The surface that the binder covers on its target, a RAMP superfamily protein from Thermoproteaceae, is formed mainly by helices and neighbouring loops, where hydrophobic side chains lie beside positively charged ones. The binder is a 92-residue miniprotein that meets it chiefly with two helices and the acidic loop between them. Every structure and binding effect described here is predicted by computation, not measured.

Target sequence: MEAGCSLEASGVDMAPADGGLEERHGMAVADLVFYPTAFMFHGRDVLYPSPQRLAYSLAKTYHTLYGVDLKGLADRASTALELVGMRIRTGWLNIGEARRVPVFYGRARLAIYGDVGVWLSLLKLGELTGVGISRAIGLGKYKLEKVIFMA

Starting binder sequence: MSYFEIAIMFVNALDDDDDDDDDYDKYWNSENNKYAELVLEFFKSKELQELLLKLLEKGGEEGFRKFIKKVKKEKVNKSEFKKKAKEFLKKL

This is the structural model for those sequences.
């Protein structure tokens, strides 16, 4: 039985108000297209699509929206998410008054192992909320361009 | 604009502060559960939904973010949230 492989990623919809997460196990590959995005960790910029920064950012947003603690899931990102490849650039984004924010943008491919439904649900949430810092001024947007479920 | 989109703007404004560090030990040990309570209150209250929509319409995104920043700074709880929204809206 094959799930659809289009951008509709089987059963991964907008996060509902009740915070439901799809249960599916296995492996998937996700292609992400990032608009200007920045992560910060321990006061330092992280200007690449780090699986850990991505996972914690999504878990934080999920908790604020739904009140559910996903730190344990985010902690497992080191084994559940693999940055298979990326084609990004870094640069500076002017935000007014001669202020600049360092950012990255471009493409990334993530392999997702184990709780793929849960991770894809979070990634779909991220298409709506963005990830990383300074989301309120437009940073951190991305598109989940393609999802391929592996048997 | 849907109320879910307003909630997303709400969440993003809550995360836009000076200690926007993804140090998750600090996040998970903080009082950030209070922010989830405010978002839940927003979803439960039609009046609050309408107030925040009006806040966005009159003050734009900047006014909205300024209000949420004030909610954070003053540690507004869920029982005060509607009152504070009304007060801020009157000042716009």
């Amino acid at each position: 039985m094959e799930a659809g492989c289009s951008l509709e990623a089987s059963g991964v919809d907008m996060a509902p108000a009740d915070g439901g997460l799809e249960e599916r196990h296995g492996m998937a590959v996700a292609d992400l297209v990032f608009y200007p995005t920045a992560f910060m960790f321990h006061g330092r910029d992280v200007l690449y699509p780090s699986p850990q920064r991505l996972a914690y950012s999504l878990a934080k947003t999920y908790h604020t929206l739904y009140g559910v603690d996903l730190k344990g899931l985010a902690d497992r990102a080191s084994t559940a998410l693999e940055l298979v490849g990326m084609r990004i650039r870094t640069g500076w984004l002017n935000i007014g008054e001669a202020r600049r924010v360092p950012v990255f943008y471009g493409r990334a491919r993530l392999a997702i192992y184990g709780d793929v439904g849960v991770w894809l649900s979070l990634l779909k949430l991220g298409e709506l909320t963005g990830v990383g810092i300074s989301r309120a001024i437009g940073l951190g947007k991305y598109k989940l361009e393609k999802v391929i479920f592996m048997a | 604009m849907s109320y879910f989109e307003i909630a997303i703007m709400f969440v993003n404004a809550l995360d836009d502060d000076d200690d926007d560090d993804d140090d998750y030990d600090k996040y998970w040990n903080s009082e950030n559960n209070k922010y989830a309570e405010l978002v839940l209150e927003f979803f439960k209250s039609k009046e609050l939904q309408e107030l925040l929509l009006k806040l966005l319409e009159k003050g734009g995104e900047e006014g909205f973010r300024k209000f949420i920043k004030k909610v954070k700074k003053e540690k507004v709880n869920k029982s005060e949230f509607k009152k504070k929204a009304k007060e801020f809206l009157k000042k716009l």

Each design is made from, and compared with, the best design so far. Substitutions always refer to the binder.

The first design combines Y27F and V39F. Loop residue Tyr27 lies against the target's Lys60 and His63 and hydrogen-bonds to both, while Val39, in helix 2, touches target Leu65. The pair is far inferior by the score, and no reliable complex is modelled. The lost hydroxyl or the crowding of a ring at position 39 could be responsible.

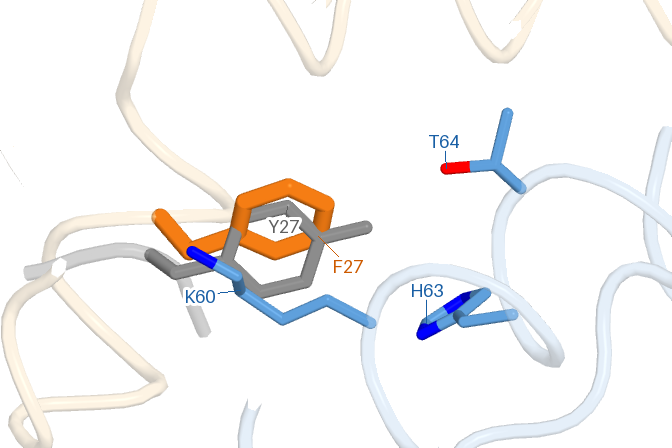
Y27F beside target Lys60, His63 and Thr64, with the old side chain gray, the new one orange and target residues blue. Throughout, dashed lines are the polar contacts of just the one model drawn; the text follows the consensus of the predictions, so the two can differ.

F4H and D23E alter Phe4, which rests in helix 1 against the target's Met14 and Ala15, and loop residue Asp23, which touches target His42. Binding is predicted to be much worse, with no dependable placement of the binder. A polar imidazole may suit this hydrophobic patch poorly, although its effect is not isolated.

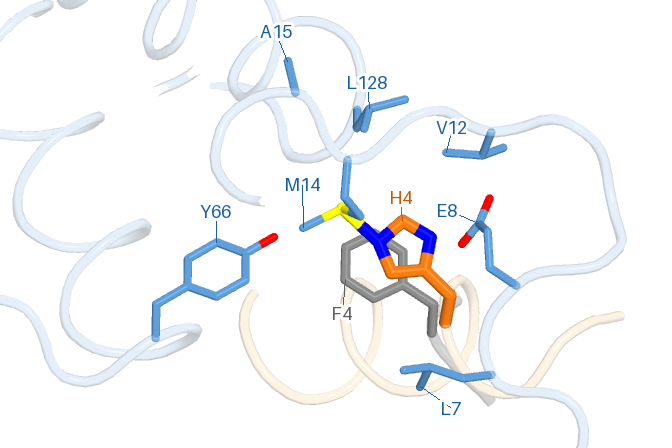
F4H, with target residues including Met14, Ala15, Tyr66 and Leu128.

W28F replaces a loop tryptophan that contacts the target's His63, Asp69 and Lys71. This design is predicted to bind worse. Phe28 keeps the first two contacts but not the third, and the binder shifts, its Tyr24 gaining target Ala59 and its Arg65 leaving target Ala136. A smaller ring with no polar group may fit these polar surroundings less well.

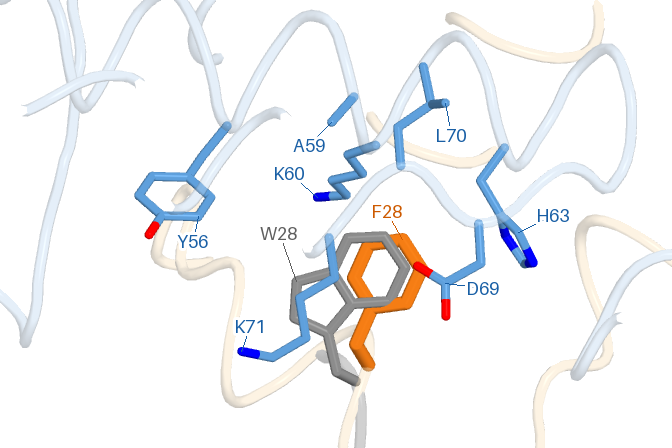
W28F near target His63, Asp69 and Lys71.

V11L enlarges a valine in helix 1 that sits against the target's Thr64 and Leu65. The score places this design far below the start, and the binding mode becomes uncertain. Since only one carbon is added, the space probably fits valine closely and cannot take a longer side chain.

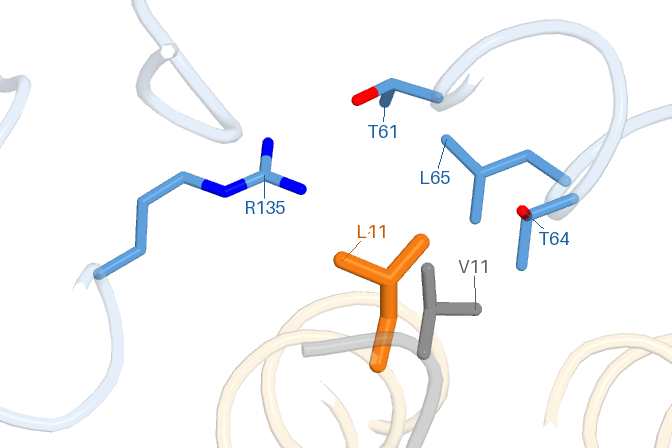
V11L among target Thr61, Thr64, Leu65 and Arg135.

N12Y and N33L replace two asparagines. Asn12, in helix 1, hydrogen-bonds to the target's Arg135 and Thr129 backbone, and Asn33, in helix 2, to target His63. Predicted binding is essentially unchanged. Tyr12 retains the backbone bond and lies against Thr129, Arg135 and Ala136, while Leu33 simply touches His63. The added packing may offset the lost hydrogen bonds, and the starting design is retained.

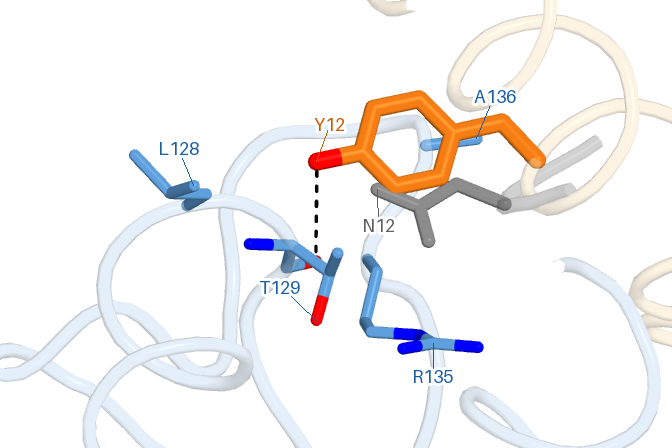
N12Y with target Leu128, Thr129, Arg135 and Ala136.

D23E next appears with A36M, changing the aspartate beside target His42 and a helix 2 alanine that touches target Thr64. The result is inferior by the score. Glu23 has no stable partner, and Met36 meets His63 instead of Thr64. The binder's Phe43 gains target Leu7, but its Asn33 and Val39 lose their contacts, so methionine may be too long to let helix 2 settle. Because a complex still forms with Glu23, F4H is the likelier cause of the earlier collapse.

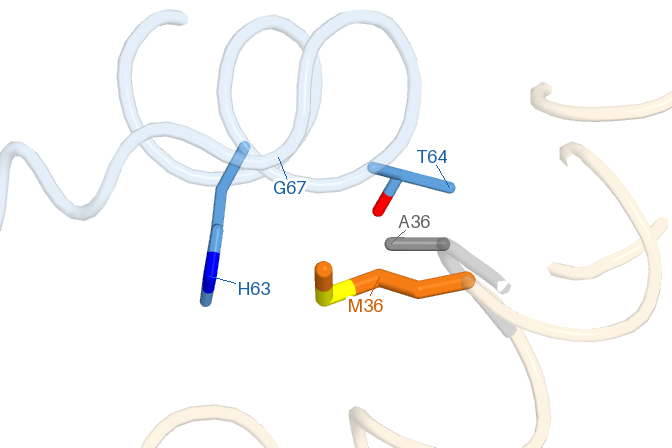
A36M beside target His63, Thr64 and Gly67.

V39A and I68L shorten the valine against target Leu65 and reshape a helix 4 isoleucine with no lasting target contact. Together they are predicted to bind far worse, and no convincing complex emerges. Alanine may leave a gap beside Leu65, though Leu68 could also disturb the binder's own fold.

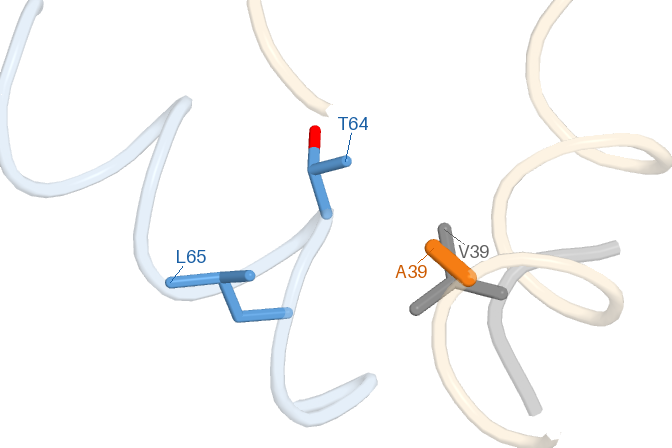
V39A next to target Thr64 and Leu65.

A36V, made alone, returns to the alanine that touches target Thr64. It is superior by the score and becomes the best design so far. Val36 contacts both His63 and Thr64. As in the methionine design, binder Phe43 gains target Leu7 and binder Asn33 loses its hydrogen bond, but here Val39 stays on Leu65. A compact, branched side chain appears to fill space that alanine leaves open without displacing its neighbours.

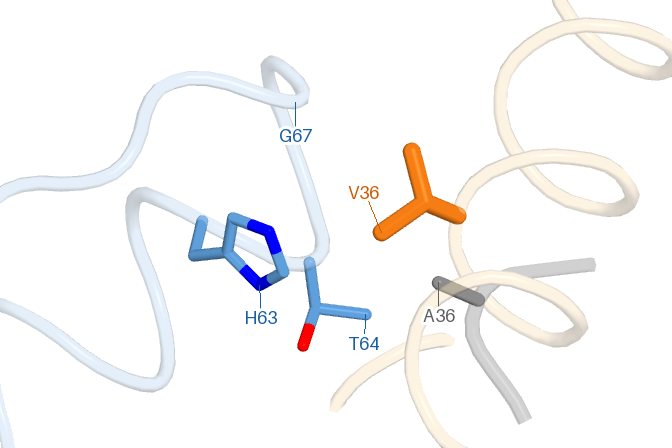
A36V beside target His63, Thr64 and Gly67.

On this background, D21Y and L40Q change a loop aspartate that only grazes the target's Met40 and Lys60, and a helix 2 leucine with no consistent contact. The pair is predicted to bind better, and both substitutions are carried forward. Gln40 hydrogen-bonds to the backbone of target Leu65, whereas Tyr21 merely brushes the target's Met40, Phe41, Arg53 and Tyr56. The new bond is a plausible source of the gain, but the two effects cannot be separated.

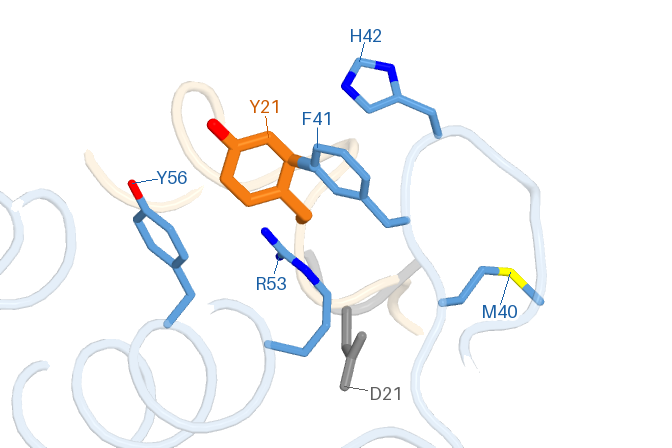
D21Y near target Met40, Phe41, His42, Arg53 and Tyr56, with the old binder laid onto the new pose.

The next design introduces Y27W and K34R. Tyr27 now lies against the target's Lys60 and His63 and hydrogen-bonds to His63 and Thr64, while Lys34, in helix 2, has no steady partner. Predicted binding is again better, and this becomes the best design so far. Trp27 gives up those hydrogen bonds and rests on Tyr56 and Lys60, while the binder's Phe4 gains target Leu65 and its Asp25 gains target Lys71. Arg34 stays out of contact, so the broad indole is the likelier contributor. Tyrosine's particular hydrogen bonds are thus dispensable, at least with a larger ring in their place.

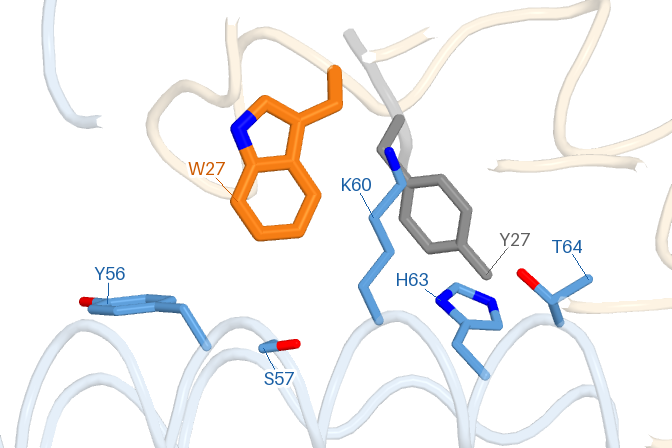
Y27W among target Tyr56, Ser57, Lys60, His63 and Thr64.

W28Y and E50K replace the tryptophan, now against the target's Lys60, His63 and Thr64, and a helix 3 glutamate outside the interface. The score is about level, and neither substitution is kept. Tyr28 touches only His63, Lys50 finds no partner, and binder Tyr24 loses Lys60. The contacts do not explain why these losses cost so little.

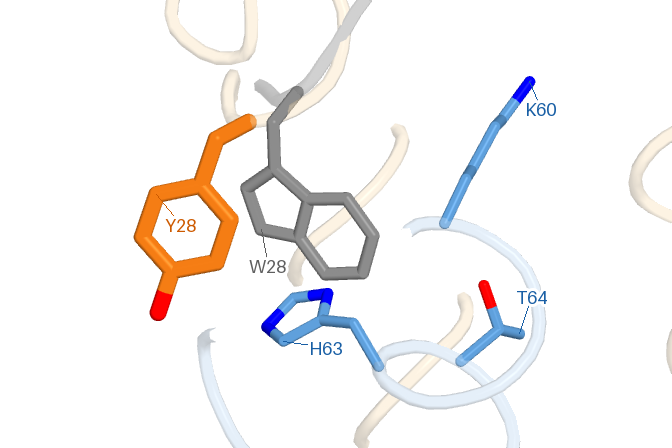
W28Y beside target Lys60, His63 and Thr64.

W28Y alone removes the same indole from the target's Lys60, His63 and Thr64. It too is predicted to bind about as well as the best design so far, which stands. Tyr28 contacts His63 and hydrogen-bonds to Asp69. Binder Asp22 gains a salt bridge to target Arg53, while binder Asp25 loses its own to Lys71. A polar group on the ring may explain why tyrosine fares better than phenylalanine, although the two are tested on different backgrounds.

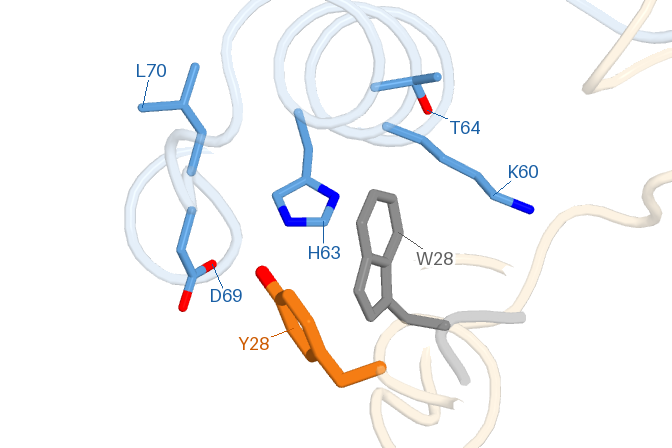
W28Y with target Lys60, His63, Thr64, Asp69 and Leu70.

I8P places proline in helix 1, where Ile8 lies against the target's Leu128 and Thr129. This design is greatly inferior by the score and yields no trustworthy complex. Proline lacks the backbone NH needed for helical hydrogen bonding, so it probably distorts the helix as well as removing a hydrophobic contact.

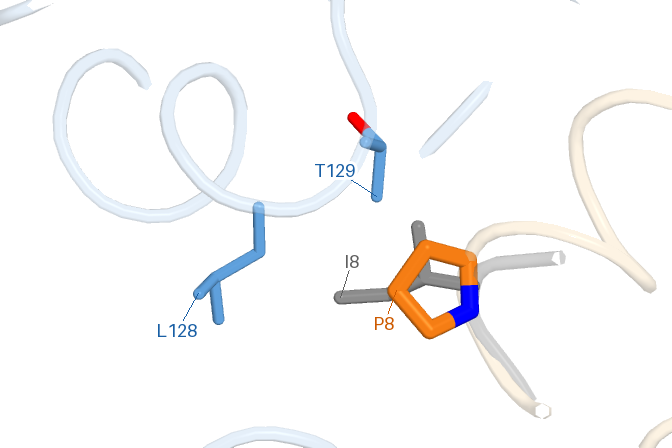
I8P beside target Leu128 and Thr129.

D25K with W28Y reverses the charge of a loop aspartate paired with target Lys71, and again replaces the tryptophan on the target's Lys60, His63 and Thr64. Predicted binding hardly differs, and the pair is not adopted. Lys25 makes no stable contact, and Tyr28 hydrogen-bonds to Asp69. Since W28Y alone is also neutral, the Lys71 salt bridge seems to contribute little.

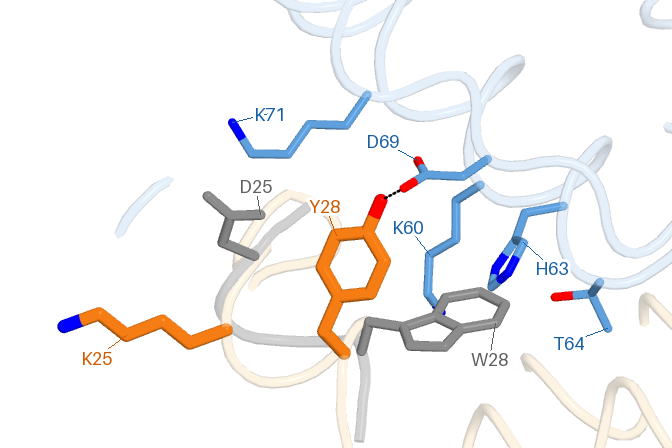
W28Y and D25K near target His63, Asp69 and Lys71.

D15N and K54E neutralize a helix 1 aspartate that forms a salt bridge with target Arg135, and reverse a helix 3 charge away from the target. The design is neither superior nor inferior by the score and is set aside. Asn15 hydrogen-bonds to target Thr64, Glu54 makes no contact, and the binder's Trp28 and Gln40 lose their links to Lys60 and Leu65, respectively. The new hydrogen bond may compensate in part, and neither the salt bridge nor the Gln40 bond appears essential.

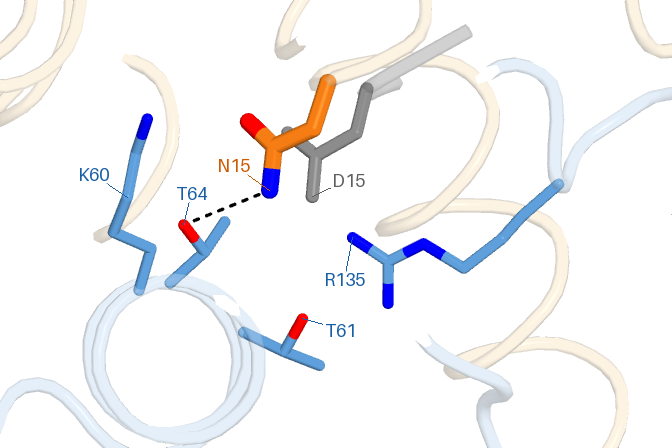
D15N among target Lys60, Thr61, Thr64 and Arg135.

The best design overall carries D21Y, Y27W, K34R, A36V and L40Q. It is predicted to bind far better than the start, with a confidently modelled interface.

Final binder sequence: MSYFEIAIMFVNALDDDDDDYDDYDKWWNSENNRYVELVQEFFKSKELQELLLKLLEKGGEEGFRKFIKKVKKEKVNKSEFKKKAKEFLKKL

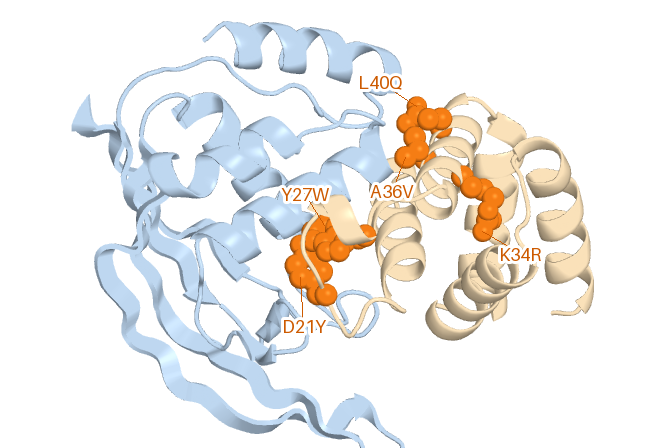
The whole final complex, with the target pale blue, the binder pale orange and the side chains that differ from the start as orange spheres.

For this target, the predictions favor closely fitted hydrophobic side chains on the binder's first two helices. Valines at positions 11, 36 and 39 cover the target's His63, Thr64 and Leu65, Ile8 meets Leu128 and Thr129, and Phe4 and Phe43 add packing around Leu65. In the binder's loop, large aromatic residues are favored: Tyr24, Trp27 and either tryptophan or tyrosine at position 28, spread over the target's surface from Tyr56 to His63. Polar contacts look more exchangeable, including those from binder positions 12 and 15 to Arg135, from 25 to Lys71 and from 40 to the Leu65 backbone.

The predictions argue most directly against proline at binder position 8, leucine at 11 and phenylalanine at 28. With less certainty, because these changes are made only in pairs, they also disfavor histidine at 4, phenylalanine at 27, methionine at 36 and either shrinking or enlarging Val39.